Mutations in a minibinder against an archaeal LpdD-like protein

The target is the LpdD-like chaperone-like domain-containing protein of a Thorarchaeota archaeon.

Target sequence: MKLEREYRSRKITLEARWIGDDFATTIYGGDAAHIGGVSIATVSESKHRGVPTVSVSTVSVPGHKEFVLSAPLAERICRRTHCTVTLMLGVHFDDATSGDIDAVSSLLEDLVSEMLSKMPTKNG

Starting minibinder, 64 residues: SSADTVFVFRNYLRLWRGKITAAQFRARVRRRLAQIGSPADRAEIRRIARDLLRDFANGASPID

In silico complex, binder last:
């Protein structure tokens, strides 16, 4: 699956695929596409039976702060799908403002929403 | 726990998006810290929040 958006005349690309029963997602673009970090989210067994817990771990390239965006998004995908998921995020915009972060954050939520709408149900 | 870390990140995004102030961010983190029993987990969350607020004060955006 490949989805695209445009912001400030730059492309932001989402690519995703099934890895067996798990789901791998990559989001990259802006003024300089790169690897900023990877979040992995999974449903873990809780000592409180009947209340599933989503655990998120993140590894970041030093100096990159996309984990602030990728960790909540990975949690959302995992909670929605009950799959183990990875989300790589590498989006950069020069001189990003509060308005740019607001717009990009909304854009990433919309990309993830469109991705989720196109995923087959596992129990379906 | 990772749930506490994600809570901090969601509120840090609200701070950058202009939805809350830095004072409100600190207050939300403090309230969450009061619910964390593990001293190691509290120390980790305090460190994360401190480092994020430093980045915010310096204008170091998450996508810059």

Nothing here has been assayed: all structures and effects on binding are model predictions.

Round 1 tests V6->A. Predicted recognition of the target is far poorer than in the parent, the best design so far, which is kept. V6, in the binder's first helix, rests against target V56, P72 and E75. The variant has no reliable pose, suggesting that alanine is too small to fill this site.

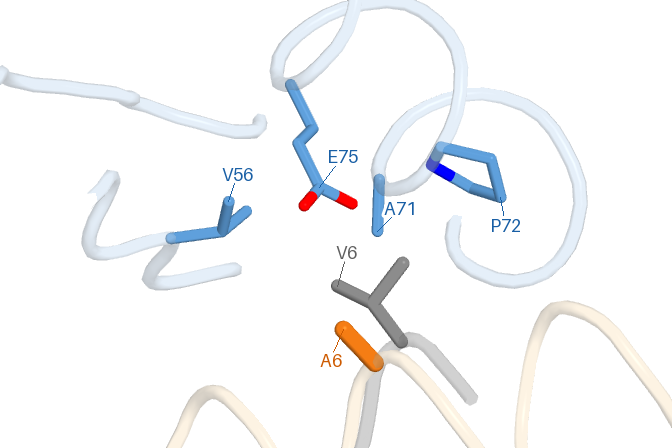
V6->A beside target V56, A71, P72 and E75, with the old side chain gray, the new one orange and target residues blue. The close-ups each come from a single predicted structure, whose polar contacts are dashed; the description keeps to bonds found in a majority of the models.

Round 2 tests V6->E + D55->T + P62->K. The variant is expected to lose much of its affinity and is dropped. It cannot be placed with confidence. Glutamate may be repelled by target E75, and threonine cannot reproduce the salt bridge from binder D55 to target K65. The binder's loop residue P62 only grazes the target.

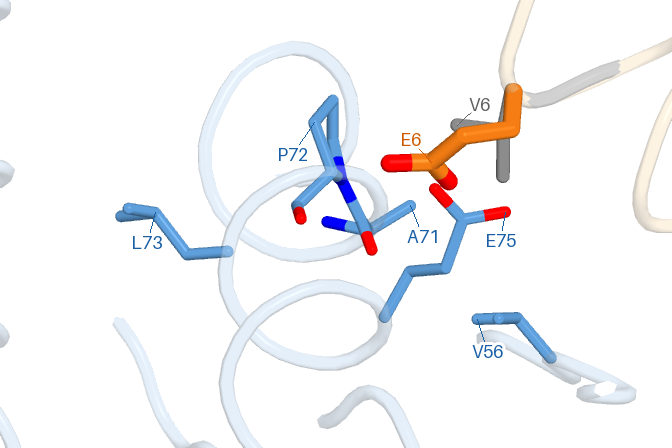
V6->E, overlaid on the parent's pose, near target V56, P72 and E75.

Round 3 tests L52->F. The computed effect on binding is a large reduction, so leucine stays. L52, in the binder's third helix, lies against target F67. No dependable pose emerges with phenylalanine, which is also hydrophobic but may be too bulky and rigid here.

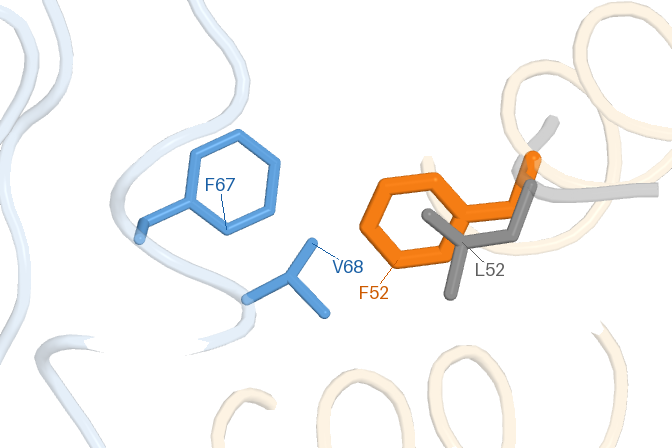
L52->F beside target F67 and V68.

Round 4 tests Y12->R + L13->M + L52->N. For predicted binding, the combination is strongly detrimental and is discarded. Binder Y12 and L13 cover target V68, and L13 also reaches L69. The new pose is uncertain, but charged arginine and polar asparagine plausibly suit the greasy surface of target F67 to L69 poorly.

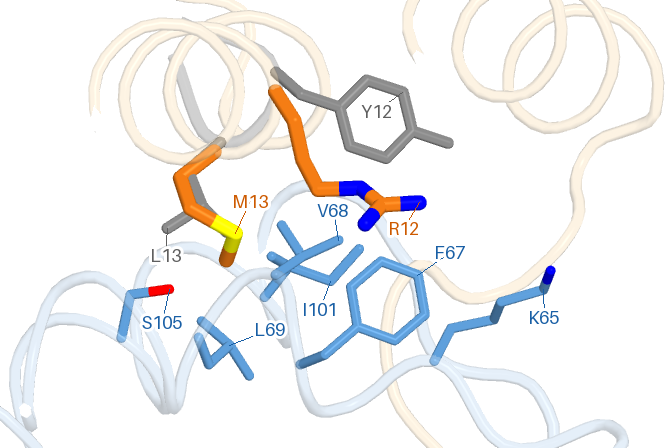
Y12->R + L13->M, overlaid on the parent's pose, near target F67, V68 and L69.

Round 5 tests R10->H + L13->M + D55->E. This yields a much looser binder in the model, and the parent stands. Binder R10 lies on target P72 and forms a salt bridge with E75, which a shorter, mostly neutral histidine is unlikely to sustain. Without a trustworthy pose, the two milder substitutions cannot be cleared either.

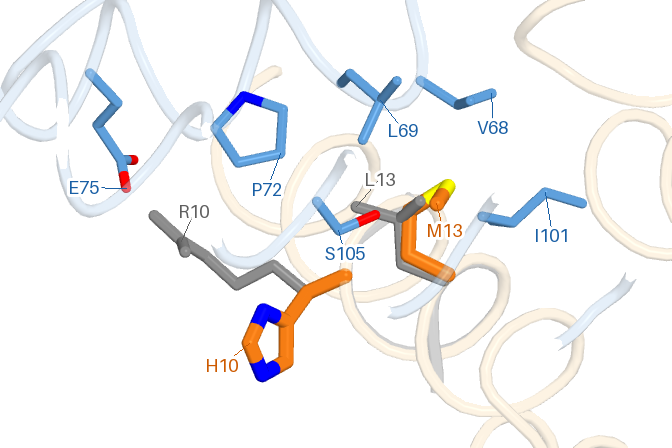
R10->H + L13->M near target V68, L69, P72 and E75.

Round 6 tests I63->F. Predicted recognition is about equal to the parent's, and the mutation is not adopted. In the binder's C-terminal loop, I63 touches target A96, I101 and V104. Phenylalanine trades A96 for L69, V91 and L108, keeps the backbone hydrogen bond with target F93 and adds one to H92. Binder L13 meanwhile loses target V68, which may offset the wider packing.

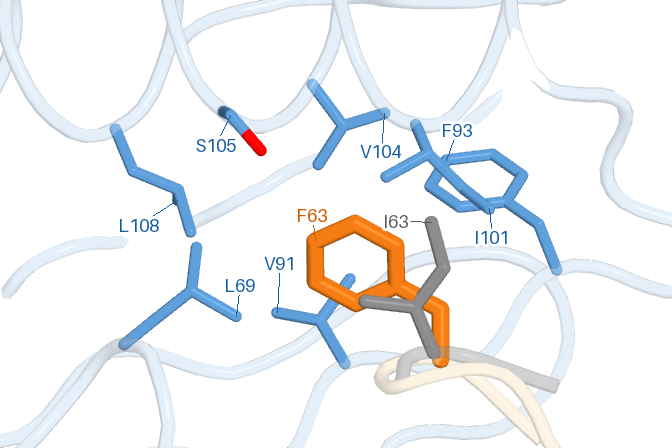
I63->F among target L69, V91, F93, I101, V104 and L108.

Round 7 tests L13->W + W16->S + D64->K. The variant is predicted to lose affinity heavily and is set aside, with no settled pose. Tryptophan may crowd target V68 and L69, while serine removes the ring that binder W16 lays on target I101. The binder's terminal D64 has only marginal contacts to lose.

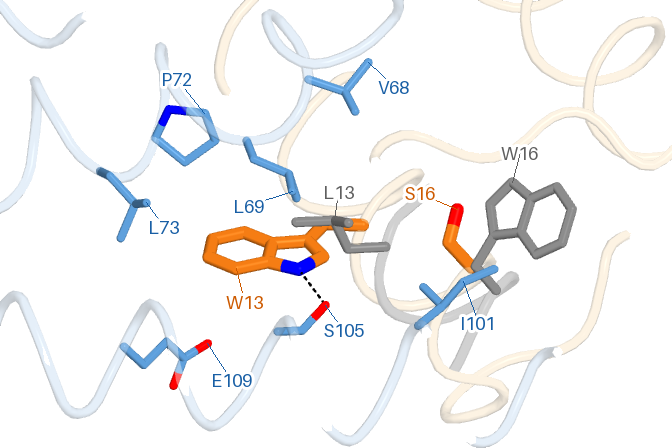
L13->W + W16->S near target V68, L69 and I101.

Round 8 tests V6->I + F9->Y + I63->F. The modelled effect on binding is an improvement, and this variant becomes the parent. Binder I6 adds target A71 to the contacts valine made. Y9 keeps those of F9, with target F67, V68, A71 and P72, and F63 sits as in round 6. Since I63->F alone is neutral, the gain probably involves one or both helix mutations, perhaps together with it.

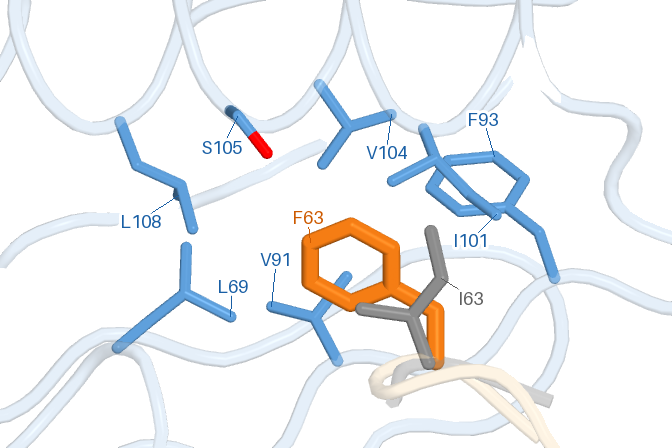
I63->F among target L69, V91, I101, V104 and L108.

Round 9 tests I6->V + L13->I + D55->E. For binding, the set is predicted to be severely detrimental, and it is rejected. No convincing complex remains. Valine at binder position 6 supports a pose in the starting design, so suspicion falls more on branched isoleucine against target V68 and L69, or on lengthening the acid that pairs with target K65.

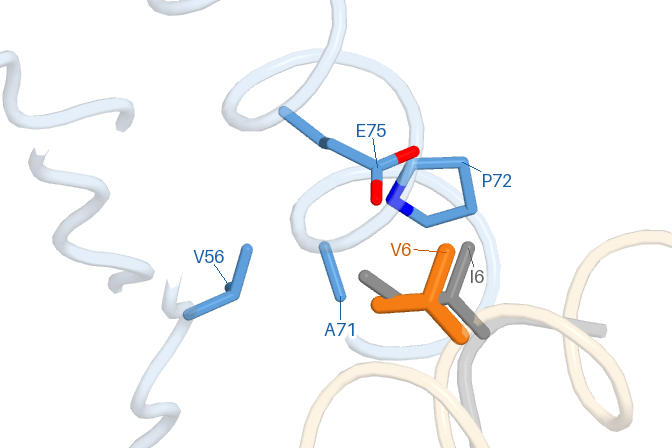
I6->V beside target V56, A71, P72 and E75.

Round 10 tests S1->N + Q35->R + D64->N. This yields a tighter binder by prediction, and all three mutations are carried forward. Binder S1 has no stable contact, whereas N1 packs against target V56, pairs with its backbone and hydrogen-bonds to T58, taking over from binder S2 at this strand. Position 35, in the second helix, makes no lasting contact, and position 64 remains peripheral. N1 is the likeliest contributor, although it is not tested alone.

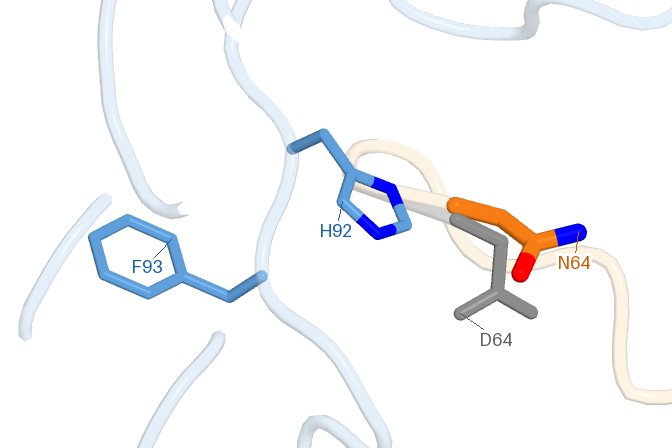
D64->N near target H92 and F93.

Round 11 tests Y9->I + W16->Y + G18->T. Computed recognition is much poorer than in the parent, which is retained. The binding mode becomes unclear. Isoleucine removes the ring lying on target F67, V68 and A71, and tyrosine offers target I101 less surface than tryptophan. Threonine may also strain the binder loop at G18, which only brushes target S98.

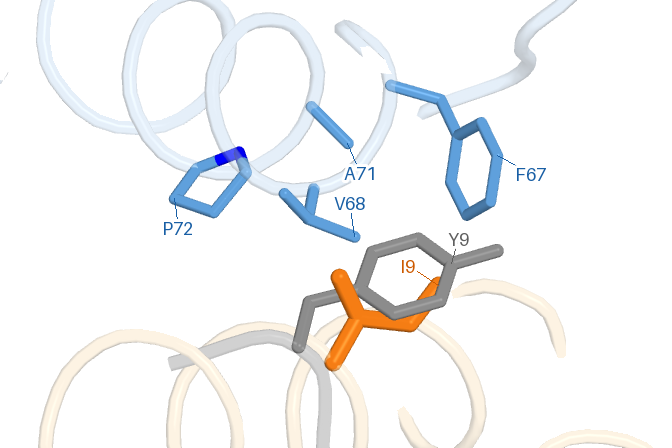
Y9->I, overlaid on the parent's pose, near target F67, V68, A71 and P72.

Round 12 tests R17->F + A60->R + F63->S. The variant is expected to lose a great deal of affinity and is abandoned. Binder R17 forms salt bridges with target D102 and E109 and a hydrogen bond to S106, none of which phenylalanine can supply. Serine would vacate the hydrophobic site of binder F63, and arginine replaces an alanine that skims the positively charged target K65. With the pose unresolved, these costs cannot be separated.

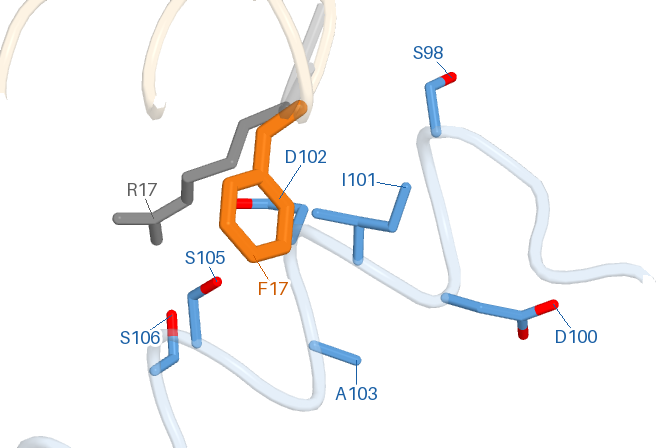
R17->F, overlaid on the parent's pose, near target I101, D102, S105 and S106.

Round 13 tests N64->R. The predicted effect on binding is a reduction, so asparagine stays. Arginine turns a glancing contact with target H92 into a backbone hydrogen bond. At the binder's other end, however, N1 loses target V56 and T58, and S2 returns to V56. That exchange may account for the loss, though the contacts do not show why it happens.

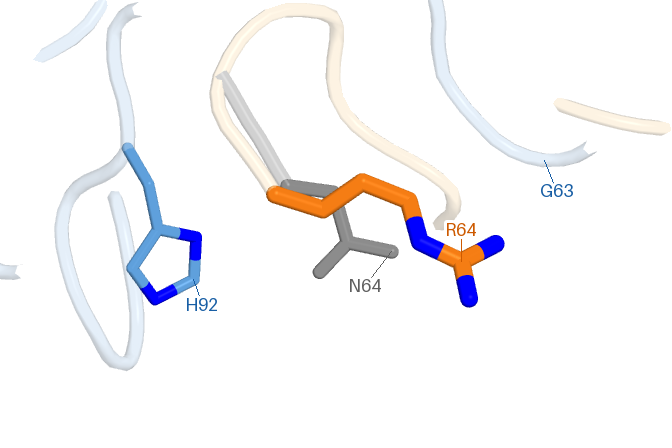
N64->R beside target G63 and H92.

Round 14 tests Y12->M. For modelled binding, the mutation is beneficial, and the variant becomes the parent. Binder Y12 lies on target V68, while methionine makes no steady contact. Instead, binder W16 gains target K65 and V68, and S61 gains I101, although I6 loses E75. Removing the ring probably lets its neighbours settle more closely against the target.

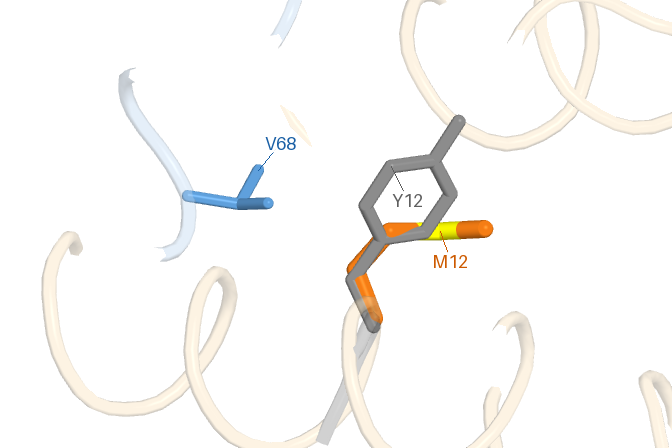
Y12->M beside target V68.

Round 15 tests I6->T + W16->L + N64->R. This yields a looser binder in the prediction and is not kept. T6 touches target P72 and E75 but gives up V56. L16 makes a backbone hydrogen bond to target S98 yet loses the tryptophan's packing on K65, V68 and I101. R64 again bonds to target H92 while binder N1 leaves the strand. Since N64->R is unfavourable alone, the cost of the other two is uncertain.

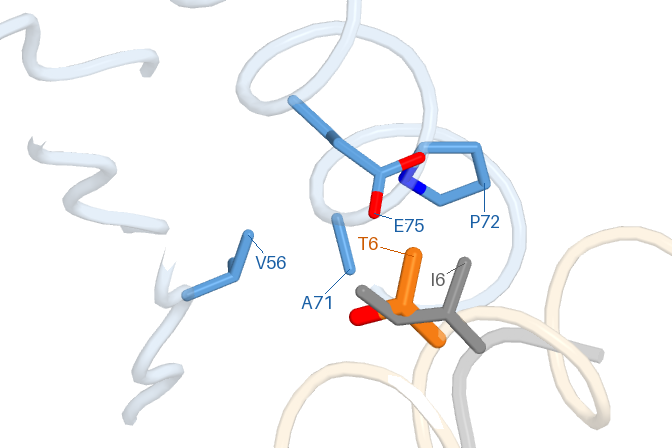
I6->T beside target V56, A71, P72 and E75.

Round 16 tests Y9->K + L13->P + K19->R. Predicted recognition falls far below the parent's, and the variant is discarded without a credible pose. Lysine brings charge to target F67, V68 and A71, and proline probably disrupts the binder's first helix where it meets V68 and L69. Arginine could in principle preserve the salt bridge from binder K19 to target D102.

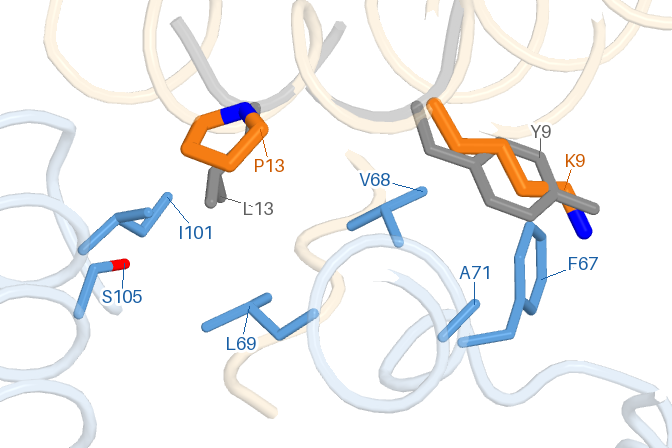
Y9->K + L13->P, overlaid on the parent's pose, near target F67, V68, L69 and A71.

The best design is that of round 14, carrying S1->N + V6->I + F9->Y + Y12->M + Q35->R + I63->F + D64->N. It is predicted to bind far better than the starting design, with a confidently modelled interface.

Final sequence: NSADTIFVYRNMLRLWRGKITAAQFRARVRRRLARIGSPADRAEIRRIARDLLRDFANGASPFN

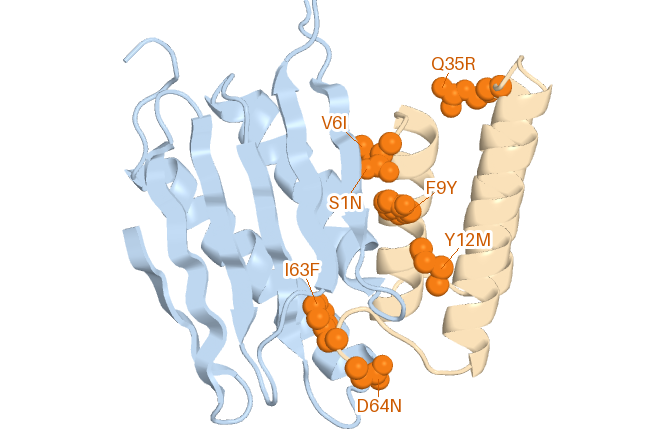
The final complex, with the target pale blue, the binder pale orange and side chains that differ from the start as orange spheres.

The predictions favor a binder that covers the target's hydrophobic stretch from F67 to P72, with isoleucine or valine at position 6, an aromatic ring at 9, and leucine at 13 and 52. Binder W16 spans target K65, V68 and I101, apparently helped by methionine in place of tyrosine at 12. Binder position 63 takes a large hydrophobic residue against target I101 and V104 and pairs with the backbone of F93. Around this core, the favored design matches charges: binder R10 with target E75, R17 with D102 and E109, K19 with D102, and D55 with K65. Binder N1 adds hydrogen bonds to the target strand at V56 and T58.

The clearest things to avoid, each predicted to weaken binding on its own, are alanine at binder position 6, phenylalanine at 52 and arginine at 64. Replacing L13, shrinking W16, putting charge on the hydrophobic surface and removing salt bridges also appear unfavourable, but that evidence comes only from combined mutations.